# Minibinder mutations against a bacterial metal-binding protein

The target is a bacterial metal-binding protein, or possibly one domain of it.

Target sequence: MPDQLEKIKEIALDCGFSHTGILNVDTIKVRTEVRDACAVNKCGIYNKKWSCPPGCGTLDECEARIRKFKWGILVQTTGILEDSLDYETMEQTGKDHGQHMQAFAEKIRKLYPSSMVMGSGGCRICETCAFPDEPCRFPQEMNSSMEAYGLLVSDVCQDNKLPYYYGNGTLTYTGCVLLE

Starting binder: QNYNSKKIIVIHFRFGDEVEEVVVPKEDFLDGLALYIDEADHITVYFAGRVVGLSLFFREEYKAAIEYQREHQ

Predicted complex (target, then binder):
Amino acid sequence: MPDQLEKIKEIALDCGFSHTGILNVDTIKVRTEVRDACAVNKCGIYNKKWSCPPGCGTLDECEARIRKFKWGILVQTTGILEDSLDYETMEQTGKDHGQHMQAFAEKIRKLYPSSMVMGSGGCRICETCAFPDEPCRFPQEMNSSMEAYGLLVSDVCQDNKLPYYYGNGTLTYTGCVLLE
Amino acid sequence: QNYNSKKIIVIHFRFGDEVEEVVVPKEDFLDGLALYIDEADHITVYFAGRVVGLSLFFREEYKAAIEYQREHQ
């Protein structure tokens, strides 16, 4: 697997990501405080989608899914802001990251059918999610965020020697794929 | 405070049931955040008529920016 990871990083760059890194799953720590922050988060999707807590499972269940893997790829999309309050560019950078993640996930799933993809934000496949009344309609395509799985993204980046912050006037979204 | 101003930023730091208000010039935004970004339960930013609650993502981004600014003055 490690000899293939450099090729997969090139695939990620071709999908439009700004930066990539090798992810060693052994460095990942799931954190109750990240899960607690999701519970108090007012973004509007907690307890409303299969991709988000509690629909994505308990923290222990999320960790068990992650621990099936040894290696992955971190992927990042960096936007250039006019200032620290340029929310329009921040939002656009997030949309760009989502498009890159979608393209990358499609390629990765063809190459690695057992892969796991974690993006940013909640799942956006369905106009109205089937949660909670019915099972997820697209369980093979549904992605949770790194934060939904209890990962502190800054720690994951730092523990894998990838910068989380690229300097004044920038903002970076991070996702990953886990590979078998 | 004038929440519609483009020259100032109003920051609300919540500590349980209490709120601390910090008002800074726009250019001092990160300095204002640094006062309580690690202690507050919730942070809300008011600027130019917009209201933004800081998610975990934004908190981590602003903490990184504050540290970077301190290291590269």

All structures and binding effects described here are computed predictions, and none has been measured in a laboratory.

## F58L

F58, in the binder's second helix, rests against target Y87 and M90. With leucine in its place, predicted binding is greatly improved, and this mutant becomes the working design.

L58 keeps the contact with M90, while Y87 now meets binder R50. The smaller side chain probably fits this hydrophobic patch with less crowding.

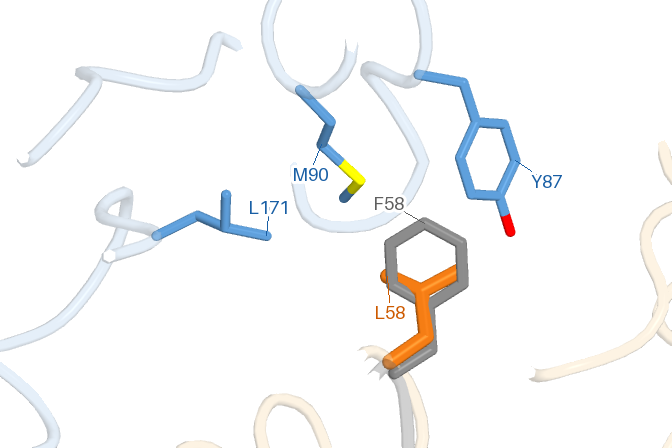
F58L beside target Y87, M90 and L171, with the old side chain in gray, the new one in orange and target residues in blue. In every panel, a dashed line is a polar contact in that particular model; a bond that most other predictions lack is treated as absent in the text.

## E61I

Binder E61, also in helix 2, hydrogen-bonds to target Y164 and lies against both Y164 and L171. The isoleucine mutant is far less likely to bind, by the model, and is dropped.

No reliable bound arrangement emerges. Isoleucine has no polar group and branches close to the backbone, which may suit neither the helix nor the polar atoms of the target nearby.

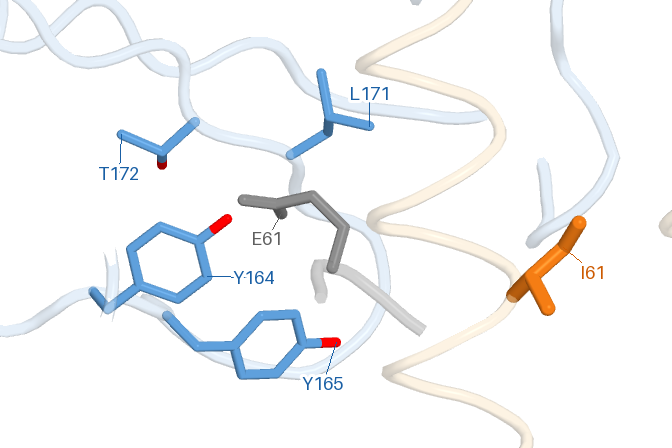
E61I overlaid on the working design's pose, with target Y164, Y165, L171 and T172.

## L30S

L30, in the binder's first helix, only grazes target S84. Changing it to serine is predicted to be severely damaging, so leucine stays.

The model cannot place this mutant on the target with confidence. So faint a contact hardly explains the loss; more likely, a hydrophobic side chain here supports the binder's own fold.

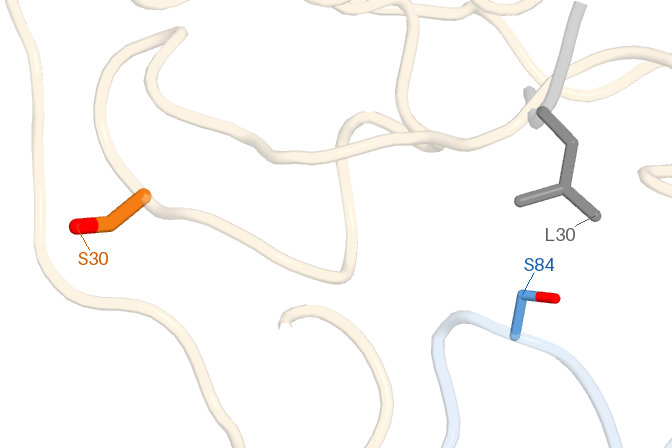
L30S superimposed on the working design's pose, next to target S84.

## R59P

R59 sits in binder helix 2, close to the like charge of target K42. The proline mutant comes out far behind in the prediction and is set aside.

Its position on the target is uncertain. Proline lacks the backbone NH that a helix needs, and distorting this one would probably cost much more than relieving the charge repulsion could repay.

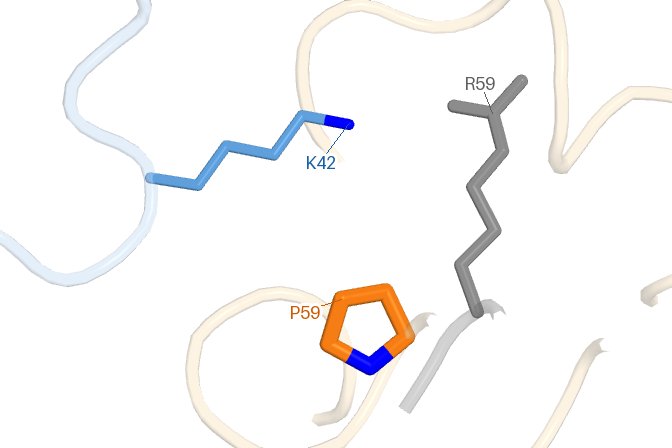
R59P near target K42.

## H42F

H42, on the binder's third strand, contacts target V40. With phenylalanine here, predicted binding is essentially unchanged, and the working design keeps histidine.

The new ring lies against target K42 instead of V40, apparently trading one peripheral contact for another of similar worth.

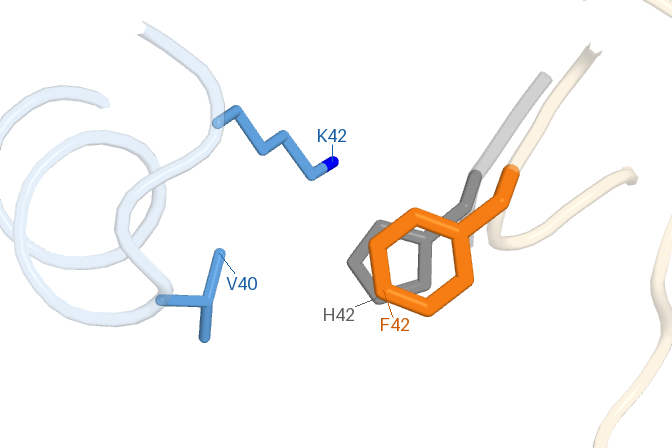
H42F with target V40 and K42.

## V52F+Y62K

Binder V52, on strand 4, touches target Y87. Binder Y62, in helix 2, hydrogen-bonds to that same tyrosine and to the backbone of target S84, against which it also rests. Together, the two mutations are predicted to destabilize the complex strongly, and neither is kept.

The prediction gives no dependable binding mode. Phenylalanine may crowd Y87, and lysine is unlikely to reproduce the way a rigid tyrosine bridges two target residues. Either change, or both, could be responsible.

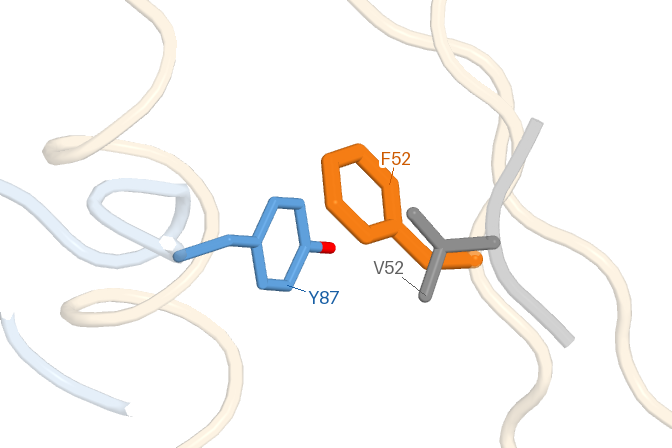
V52F laid onto the working design's pose, beside target Y87.

## E61D

This mutation shortens binder E61 by one carbon, altering the side chain that reaches target Y164 and L171 while preserving its charge. It is predicted to be tolerated, with no clear gain, and is not carried forward.

D61 still touches L171 but loses Y164, including the hydrogen bond. Elsewhere, binder L56 gains contact with target A37, and binder L58 with target Y87. These gains may offset the loss, or that hydrogen bond may simply be dispensable.

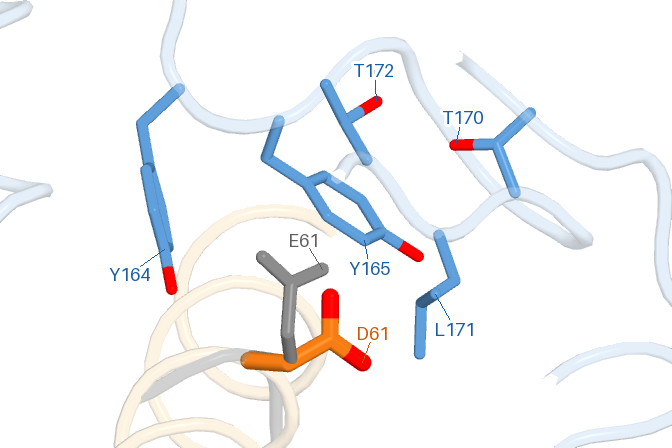
E61D among target Y164, Y165, T170, L171 and T172.

## H42S+F47Y

Both positions lie on binder strand 3, where H42 meets target V40 and F47 meets target L85. The double mutant comes out ahead in the prediction and becomes the working design.

S42 only brushes target K42, while Y47 retains the contact with L85. Binder R50 gains a salt bridge to target E88, and binder L56 settles against target A37. A small adjustment in how the binder sits may underlie the benefit, which cannot be assigned to either mutation alone.

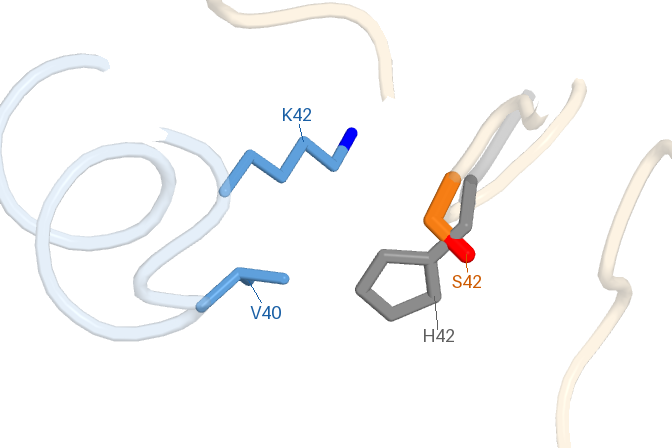
H42S with target V40 and K42.

## V45S

V45, on binder strand 3, makes only glancing contact with target L85 and Y87. Serine sharply reduces predicted binding, and valine is retained.

No convincing complex is modelled. Valine favors strands and probably helps form the hydrophobic core behind the binding face, a job for which a small polar residue is poorly suited.

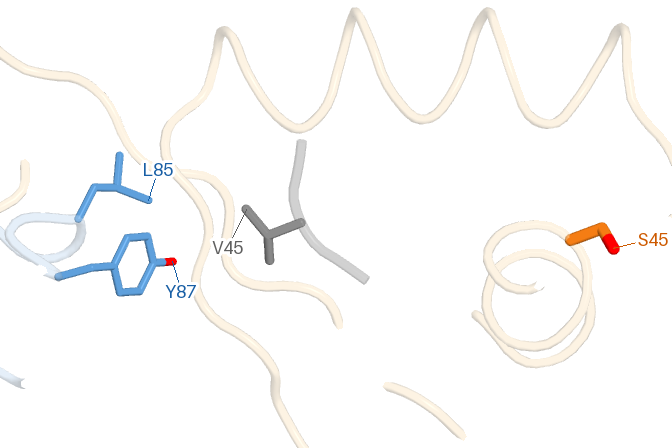
V45S overlaid on the working design's pose, with target L85 and Y87.

## E61Q

In the working design, binder E61 lies against target Y164 and L171 and hydrogen-bonds to Y164 and the backbone of T172. Replacing its carboxylate with an amide is predicted to be advantageous, and Q61 joins the working design.

Glutamine preserves all these interactions and adds packing against T172, while binder L58 regains target Y87. A neutral polar group is probably easier to bury here than a charged one, since it gives up its surrounding water at lower cost.

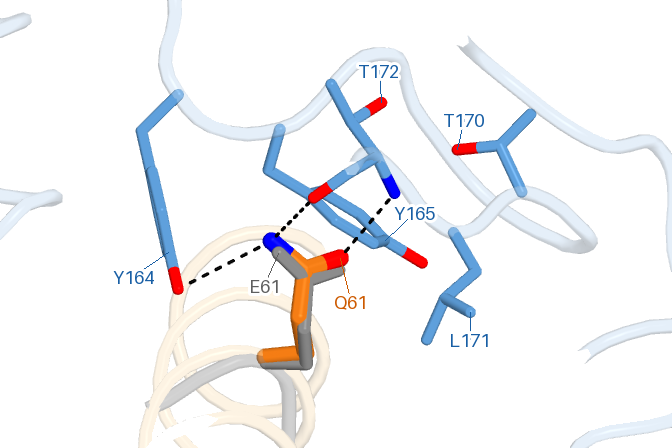
E61Q among target Y164, Y165, T170, L171 and T172.

## R50Q

R50, on binder strand 4, lies along target E88 and forms a salt bridge with it. The glutamine mutant is about as likely to bind, by the model, and arginine remains in place.

Q50 loses E88 and is left just skimming target Y87. The salt bridge therefore seems to add little, as is common for charge pairs exposed to water.

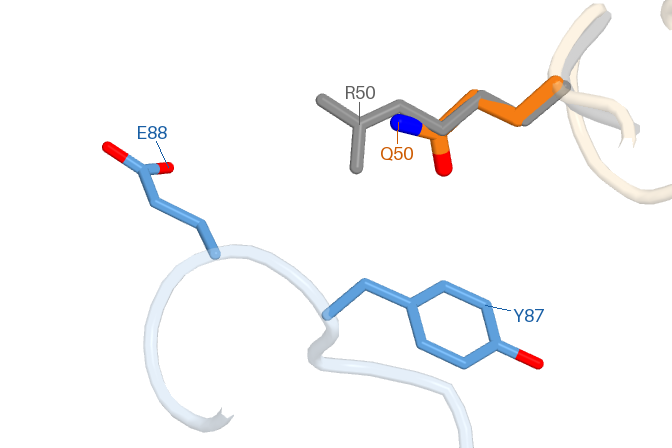
R50Q near target Y87 and E88.

## F29Y+L58R

F29, in binder helix 1, covers target S84 and L85, while L58, in helix 2, contacts target Y87 and M90. This pair of mutations is predicted to be highly damaging and is discarded.

The model finds no trustworthy placement for the mutant. Arginine would bring a charge into a hydrophobic patch, and the added hydroxyl at position 29 might lack room or a partner. Their effects cannot be separated here.

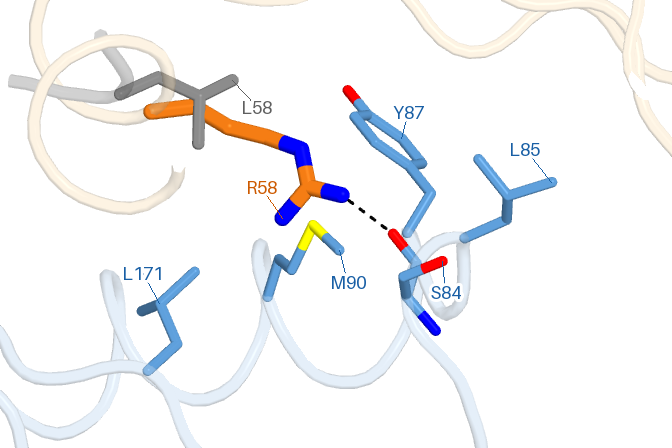
L58R with target S84, L85, Y87, M90 and L171.

## Q61H

Binder Q61 contacts target Y164, L171 and T172, with hydrogen bonds to Y164 and the T172 backbone. Histidine comes out about level in the prediction, so the working design keeps glutamine.

H61 rests against target Y165 and L171 without either hydrogen bond, and binder Y62 loses its contact with target M90. Ring packing may compensate. Across the variants at this position, polarity without charge appears to matter more than any particular hydrogen bond.

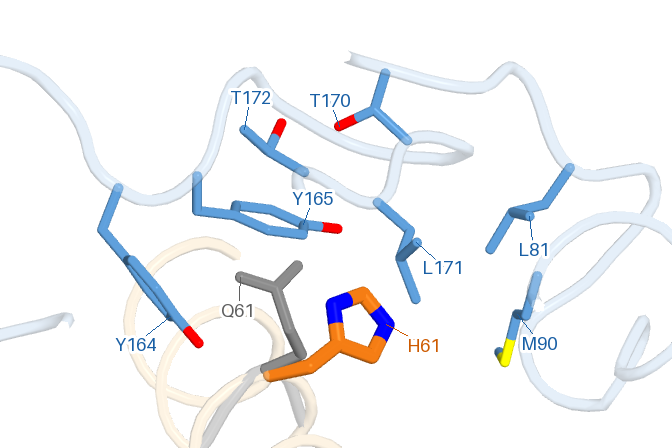
Q61H among target L81, M90, Y164, Y165, T170, L171 and T172.

## L30I+D41N

Binder L30, in helix 1, scarcely reaches target S84, and D41, on strand 3, has no lasting contact with the target. The two mutations leave predicted binding much the same and are not adopted.

I30 sits more firmly against S84, N41 stays clear of the target, and binder Y62 loses touch with target M90. The contrast with L30S suggests that position 30 needs hydrophobic bulk but allows some variation in shape.

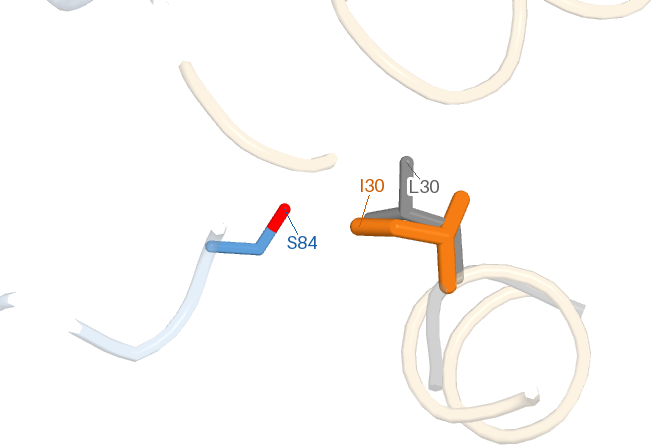
L30I next to target S84.

## S42Q

S42, on binder strand 3, has only a marginal contact with target K42. Lengthening it to glutamine is predicted neither to stabilize nor to destabilize the complex appreciably, and serine stays.

Q42 reaches the backbone of target V40 with a hydrogen bond. At the edge of the interface, competition from water and the cost of fixing a flexible side chain may cancel that gain.

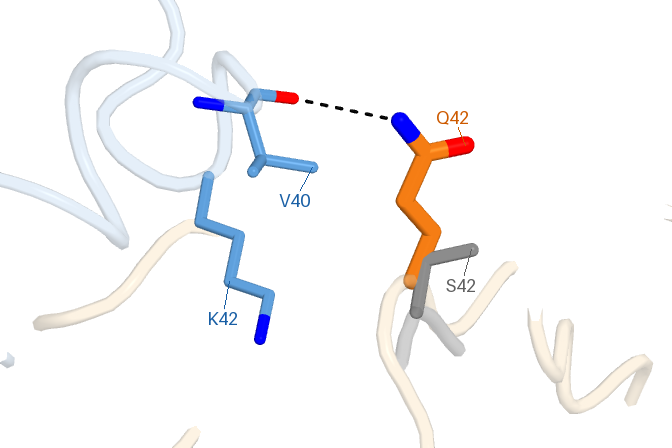
S42Q with target V40 and K42.

## D31E+I43V

Neither D31, in binder helix 1, nor I43, on strand 3, touches the target consistently. These two mutations are predicted to be tolerated without benefit, leaving the working design as it is.

E31 and V43 likewise make no persistent target contact. One keeps its negative charge and the other its branched hydrophobic character, so the fold is probably little disturbed.

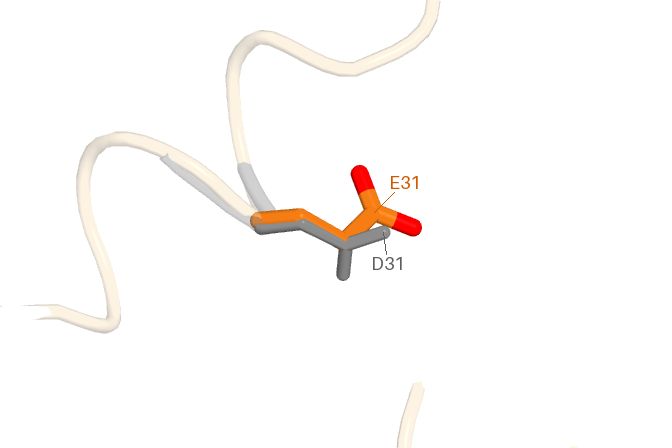
D31E, with no target residue near enough to be drawn.

## The resulting design: H42S+F47Y+L58 and Q61 substitutions

The best design of the series carries H42S+F47Y+F58L+E61Q. It is far more likely to bind than the starting binder, by the model, and its interface is predicted with confidence.

Final binder: QNYNSKKIIVIHFRFGDEVEEVVVPKEDFLDGLALYIDEADSITVYYAGRVVGLSLFLREQYKAAIEYQREHQ

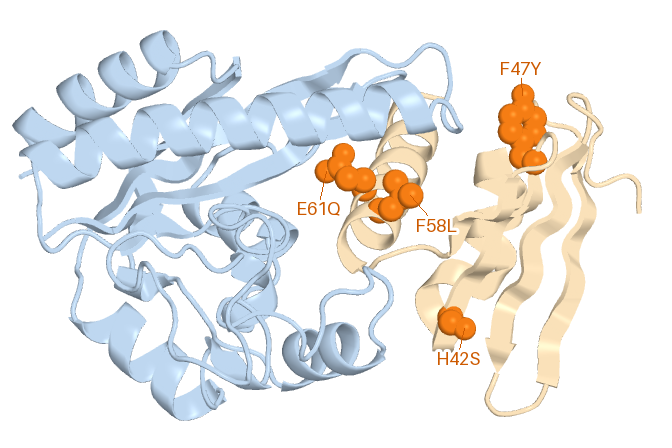
The final complex, with the target in pale blue, the binder in pale orange and the side chains that differ from the start as orange spheres.

## What the predictions favor

Binder helix 2 carries most of the modelled interface. The predictions favor leucine over phenylalanine at position 58, against target Y87 and M90, and a neutral polar residue, glutamine or histidine, at 61, beside target L171. Binder Y62 links target S84 and Y87 through hydrogen bonds. The helix also places L56 against target V34 and A37, F57 against target L171 to Y173, E60 against target S154, and A64, A65 and Y68 around target Y165, though none of these is varied here.

A second patch surrounds target L85 with binder I9, F29 and an aromatic residue at 47, while binder K26 pairs with target D83. Behind it, the predictions favor hydrophobic side chains at binder positions 30 and 45, probably to hold the fold. Position 42 accepts varied residues, and the salt bridge from position 50 appears optional.

The predictions argue against serine at 30 or 45, proline at 59 and isoleucine at 61. They also disfavor V52F+Y62K and F29Y+L58R, each of which adds bulk and a positive charge around the target's S84 to M90 stretch, although the share of each single mutation is unknown.